User: The target is a Uma2 family endonuclease from Cytophagales.

Target sequence: METIVLKDRVTKKMTDEEFLWFCLENKDLRIERNSNLEVLIMSPVTSLSGFWNMEVSRQLANWAVEQKKGIAFDSSTGFTLPDRSVLSPDASWVSKTKWRSLSEEDQNKFAPICPEFVIEIKSKSDSLQDLQAKMKTWIDNGAQLAWLIDPFQKKSFIYKSNRETIEIEGFDKKLKGEGLVEGFVLDLNLIKL

Starting minibinder: MDIEEILVKILLELFRAQRKIEKEIKKKGKSPEDPFILIIIRRIFKRLSKIVIKLIIELAKRS

A model of the two together, with the target as the first chain:
Amino acid sequence: METIVLKDRVTKKMTDEEFLWFCLENKDLRIERNSNLEVLIMSPVTSLSGFWNMEVSRQLANWAVEQKKGIAFDSSTGFTLPDRSVLSPDASWVSKTKWRSLSEEDQNKFAPICPEFVIEIKSKSDSLQDLQAKMKTWIDNGAQLAWLIDPFQKKSFIYKSNRETIEIEGFDKKLKGEGLVEGFVLDLNLIKL
Amino acid sequence: MDIEEILVKILLELFRAQRKIEKEIKKKGKSPEDPFILIIIRRIFKRLSKIVIKLIIELAKRS
């Protein structure tokens, strides 16, 4: 299953409102837009990836509700980034300060913000190299912390706003948030099957 | 001519027509005159859009 790319020659004439309309009328499709304004239609999520996404999102959301400093979002959420891409991280966290700076109208769109914290989980159909480039795109667009989790290699990659990348091997470990998400702990043991 | 590009163009025009029809339905939904024909046209354009999307996806798989 390959990502289908609709080239920018035609799609770059599509306004942000028209792109939102396109996505809302095709809810059965997983759709993103890159910084070249190309429209990406991605493969369906497998059941195993669905389990990983759910468990990661559950841990982040539970923590976010208890900390009361931000809002967690699941993999169905799109954000319009400063480079004009519209990306959907597998899980994300936005501070209440940043979220409340948006109008109600903007909150009901692909919000024109970059989450401060994102998590991406590699699927079988993903290239690790492509996901590593996507993590740098998150940082370049304003994310302060970004985690890439590879359940196949049992590795995690931590991307920081200072451009540092840390590789952590093994799922017998816990990933610990820092900065705005200090206190969040992701238990990698719980995503093992 | 690249058939995939033609289909994408057709898709975008169908979306623009649907957006225009949706706005007209909202305007007429506040009046006693039922926008029945506009609702039927919207449904037709929605079906056509899904067919065009399927064709785009099928062509992209084979290339």

Reply: All structures and binding outcomes here come from computation rather than measurement.

User: What does the binder swap K9S do?

Reply: Lys9, in helix 1, has no assignable contacts, since the starting design cannot be placed reliably on the target. Predicted affinity is essentially unchanged. The placement stays uncertain, and the starting design remains the template.

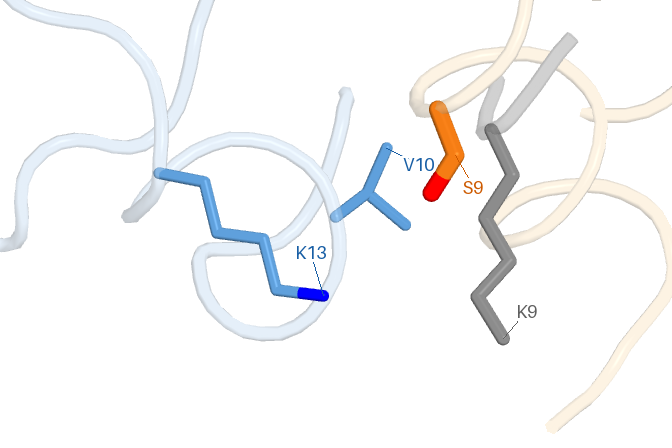
K9S near target Val10 and Lys13, with the old side chain gray, the new one orange and target residues blue. Dashes in these pictures mark polar contacts in a single prediction; some don't hold up in repeat predictions, and the text doesn't count them.

User: And V8T, K9I, L12I and R47M together?

Reply: Arg47 is in helix 2 and the rest in helix 1, all without known partners. The variant performs about the same in silico. It still lacks a dependable binding mode and is set aside.

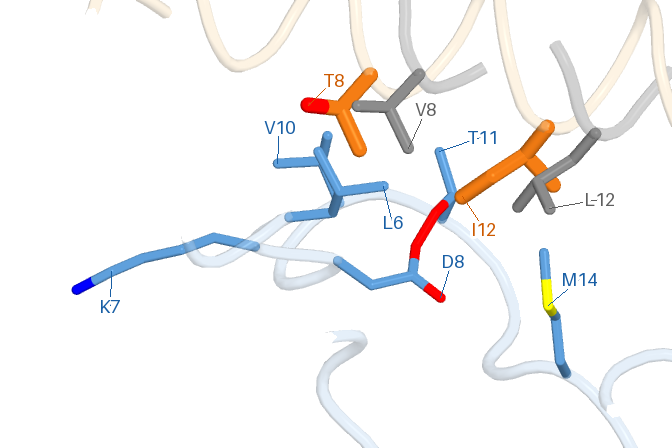
L12I and V8T with target Leu6, Lys7, Asp8, Val10, Thr11 and Met14.

User: What about A60H?

Reply: Ala60 lies near the end of helix 2, its contacts likewise unknown. The swap is computed to be favorable and enters the template. His60 rests against target Ile4, so the larger side chain may help anchor this end of the helix.

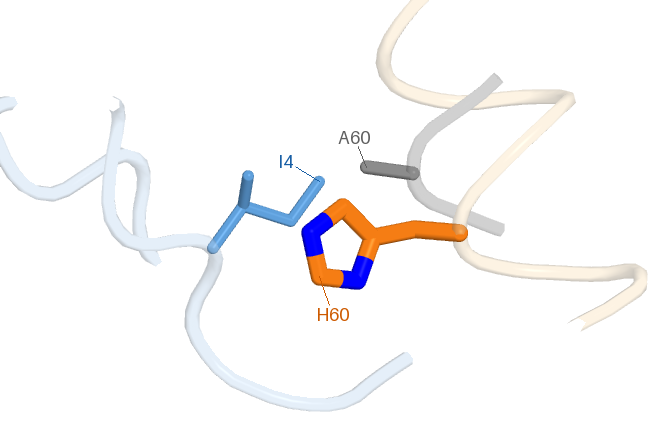
A60H beside target Ile4.

User: How does R19F fare?

Reply: Arg19, in helix 1, lies against the target's Glu17, Glu18 and Trp21, forming a salt bridge with Glu17. Predicted affinity rises, and the swap is kept. Phe19 meets the same residues, while binder Lys23 takes over the salt bridge. The ring probably covers Trp21 and the glutamates' nonpolar stems better.

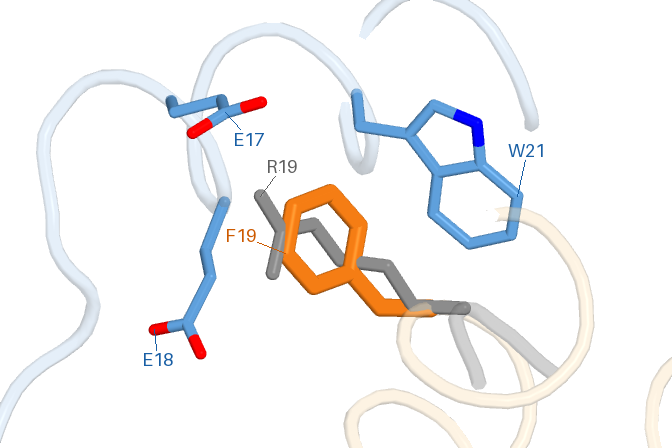
R19F with target Glu17, Glu18 and Trp21.

User: What happens with K9I and I57L?

Reply: Lys9 touches target Val10, and Ile57, in helix 2, touches target Ile4. The pair outperforms the template in silico and is carried forward. Ile9 contacts target Asp8 and Val10, while Leu57 only grazes target Met1, Ile4 and Ile41. Binder Glu5 gains contact with target Asp8 and a hydrogen bond to the backbone of target Arg9, and binder Leu12 shifts from Asp8 to Thr11. Helix 1 may sit better along this loop, though neither swap can be credited alone.

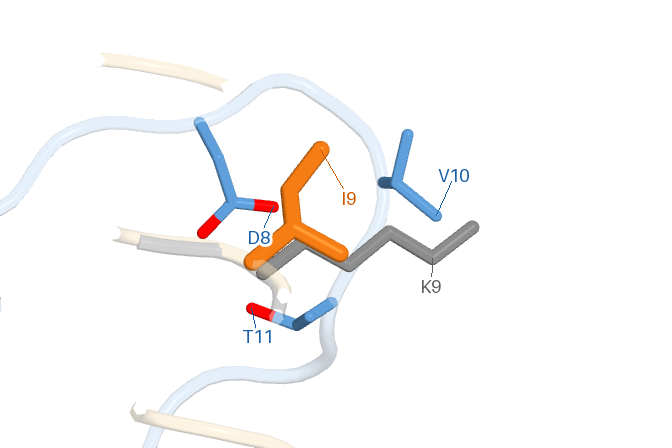
K9I with target Asp8, Val10 and Thr11.

User: And L11K with L57G?

Reply: Leu11 brushes target Leu6, and Leu57 has the light contacts just described. Predicted affinity falls sharply, so the template stays. The variant has no reliable placement. A charge beside a nonpolar patch could be responsible, as could a helix-loosening glycine.

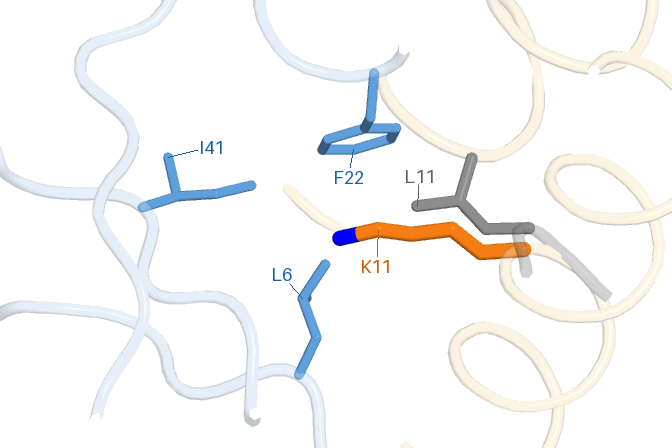
L11K, overlaid on the earlier design's pose, with target Leu6, Phe22 and Ile41.

User: What about E5L, V8S, F19Y and I56V?

Reply: Glu5 touches target Asp8 and holds target Arg9 by a salt bridge and a backbone hydrogen bond. Val8 meets target Leu6, Phe19 covers target Glu17, Glu18 and Trp21, and Ile56 skims target Ile4 and Leu6. The set is computed to be strongly unfavorable and is dropped. No trustworthy binding mode remains. Leucine cannot make Glu5's polar bonds, and smaller residues at 8 and 56 may thin the packing, but the causes cannot be separated.

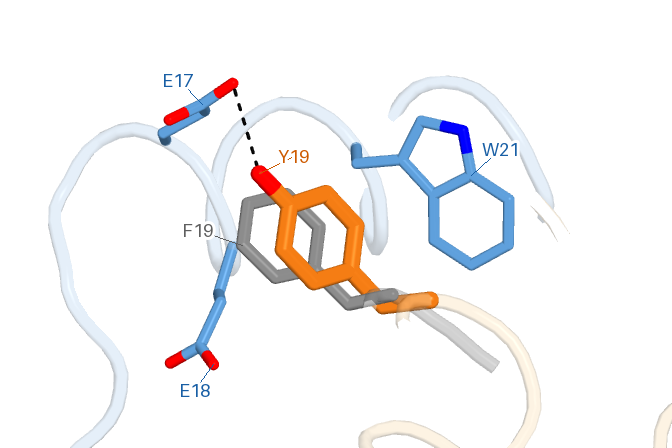
F19Y with target Glu17, Glu18 and Trp21.

User: How do E13Y, F19H, E22I and H60W do?

Reply: On the target, Glu13 touches Thr11, Phe19 covers the Trp21 patch, Glu22 also meets Trp21, and His60 meets Ile4. This variant underperforms by a wide margin in silico and is discarded. Its position becomes uncertain. A more polar ring at 19 or excess bulk at 60 might contribute.

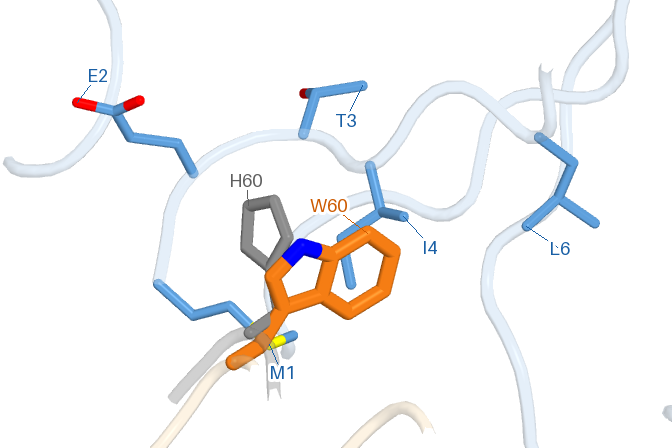
H60W, overlaid on the earlier design's pose, with target Met1, Glu2, Thr3, Ile4 and Leu6.

User: And M1R, L12M, R42M and K46P?

Reply: Met1 grazes target Arg9 and Val10, and Leu12 touches target Thr11. In helix 2, Arg42 brushes target Trp21 and Lys46 pairs with target Glu25. Predicted affinity barely moves, leaving the template as it is. Met12 reaches target Thr11 and Met14, while the other new residues make no lasting contact. Gains and losses may cancel, especially as proline tends to disrupt helices.

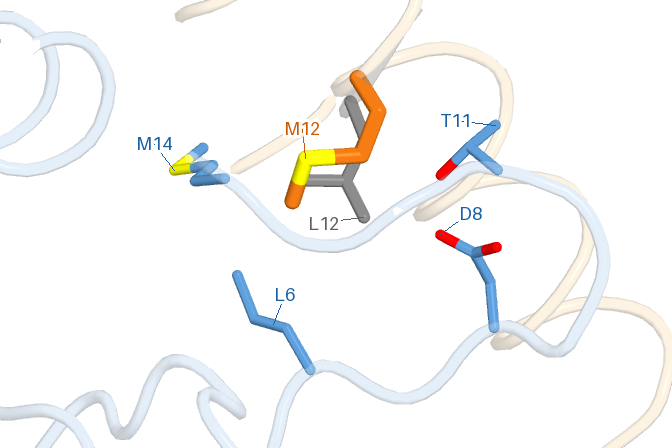
L12M, within the combined variant, with target Leu6, Asp8, Thr11 and Met14.

User: What does L12M do alone?

Reply: Leu12 again starts against target Thr11. This time predicted affinity rises, and the swap joins the template. Met12 spans target Leu6, Thr11 and Met14, and binder Val8 gains contact with target Asp8. The longer, flexible side chain seems to fill this space better, suggesting that its earlier companions together offset the benefit.

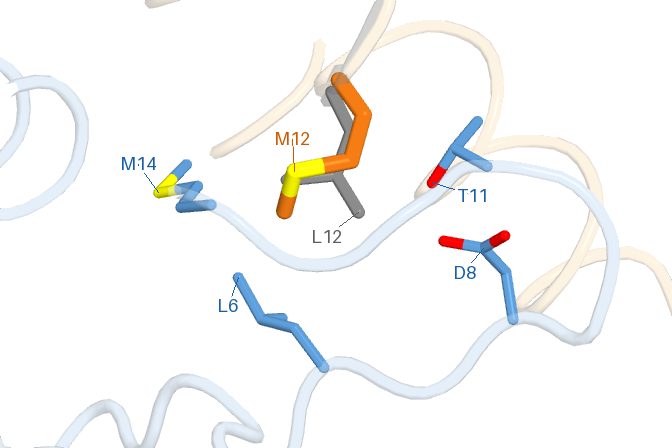
L12M alone with target Leu6, Asp8, Thr11 and Met14.

User: What about E4F, V8T, Q18A and K46L?

Reply: Glu4 skims target Ile4 and Val5, and Val8 lies along target Leu6, Lys7 and Asp8. Gln18 touches target Trp21, and Lys46 forms its salt bridge with target Glu25. The combination is computed to be favorable and becomes the template. Phe4 has no persistent partner, Thr8 and Ala18 keep their predecessors' contacts, and Leu46 lies against Trp21 and Glu25. Binder Ile53 moves from target Leu29 to Phe22, and binder Lys50 loses a hydrogen bond to target Asn26. More nonpolar packing around Trp21 may outweigh the lost polar bonds, though no swap is isolated.

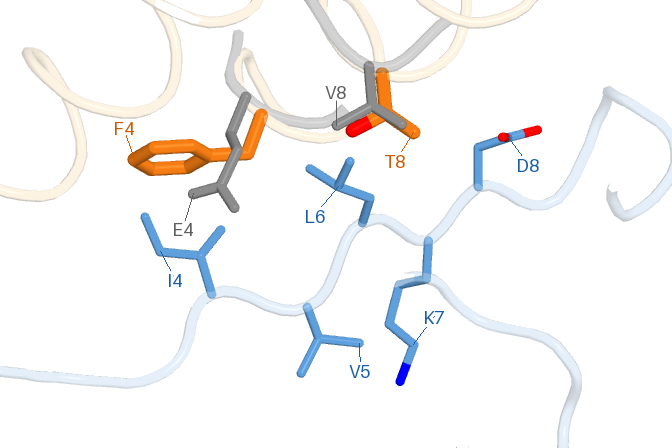
V8T and E4F with target Ile4, Val5, Leu6, Lys7 and Asp8.

User: And E13G?

Reply: Glu13 touches target Thr11. The swap is computed to be roughly neutral and is not kept. Glycine loses that contact, which apparently contributes little.

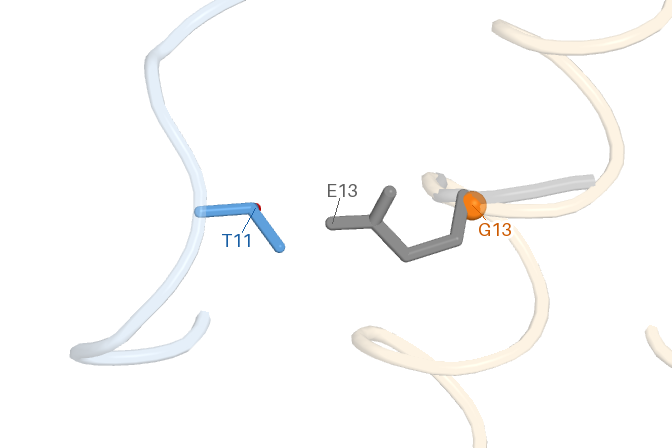
E13G beside target Thr11.

User: How about K61R?

Reply: Lys61, near the binder's C-terminus, has no regular target partner. In silico the variant ties with the template, which stays. Arg61 finds no partner either, probably explaining the tie.

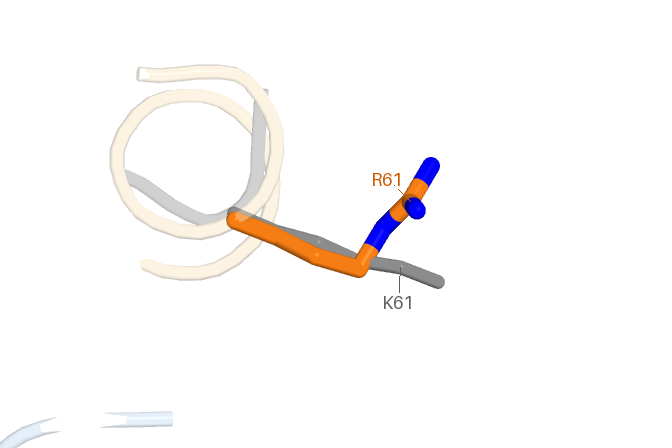
K61R, with no target residue close enough to draw.

User: What does F19N do?

Reply: Phe19 covers target Glu17, Glu18 and Trp21. Predicted affinity falls, so phenylalanine stays. Asn19 touches only Trp21, and binder Lys23 loses its salt bridge to Glu17, although binder Arg42 gains one with target Glu25. A small polar residue probably leaves too much of this patch uncovered.

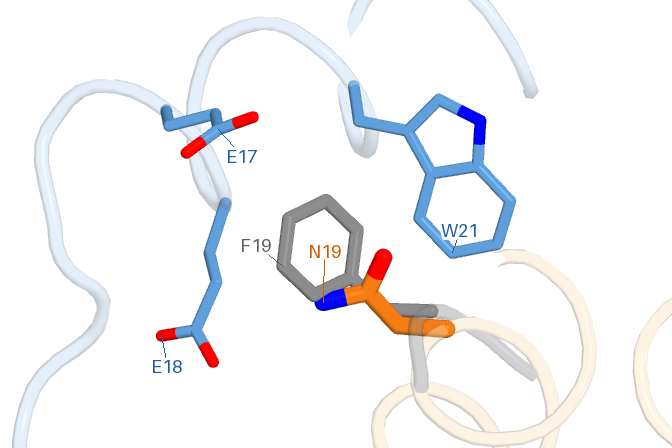
F19N with target Glu17, Glu18 and Trp21.

User: And E22Q?

Reply: Glu22 rests against target Trp21. Predicted affinity holds level, and the template is unchanged. Gln22 makes the same contact, so the charge seems unimportant here.

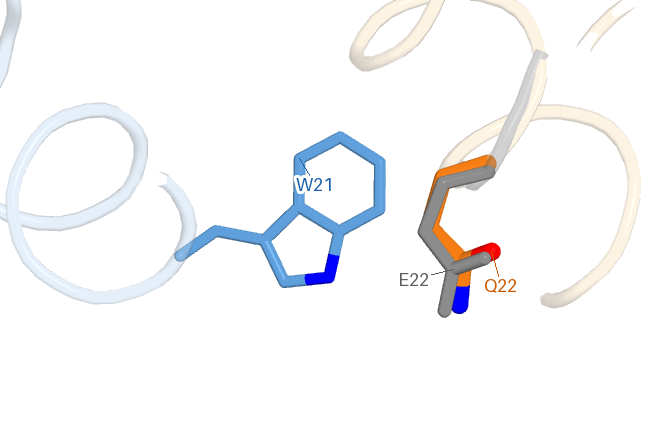
E22Q beside target Trp21.

User: Which design is best overall?

Reply: The template carrying E4F, V8T, K9I, L12M, Q18A, R19F, K46L, I57L and A60H far outperforms the start in silico, with a confidently predicted interface.

Its sequence is: MDIFEILTIILMELFRAAFKIEKEIKKKGKSPEDPFILIIIRRIFLRLSKIVIKLILELHKRS

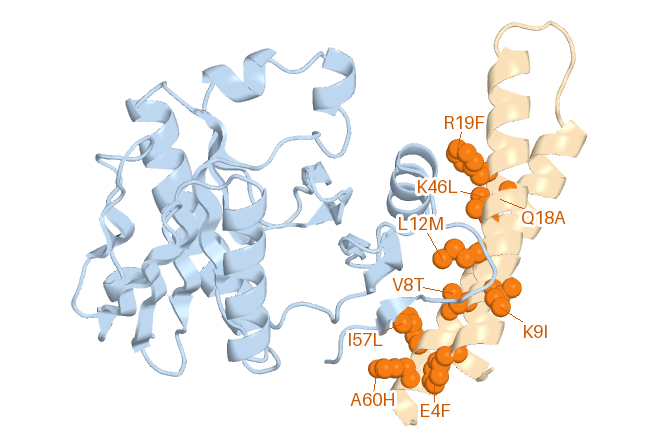
The final complex, with the target pale blue, the binder pale orange and side chains that differ from the start as orange spheres.

User: What does this target want from a binder?

Reply: The predictions favor nonpolar cover around the target's Trp21 and Phe22, supplied by binder Phe15, Phe19, Leu46 and Ile53. They also favor packing along the target's N-terminal strand and loop, from binder Thr8, Ile9, Met12, Ile56 and His60, with binder Leu57 against target Ile41. Single swaps give the clearest support for a hydrophobic ring at 19, a long, flexible nonpolar chain at 12 and histidine over alanine at 60.

The favored model also has complementary charges, pairing binder Glu5, Arg16 and Lys23 with target Arg9, Glu18 and Glu17, respectively. Binder positions 13, 22 and 61 tolerate the single swaps tried.

The predictions argue against a small polar residue at 19. Evidence from combined swaps is less certain, but suggests avoiding a charge at 11, glycine at 57 and the loss of Glu5's polar bonds.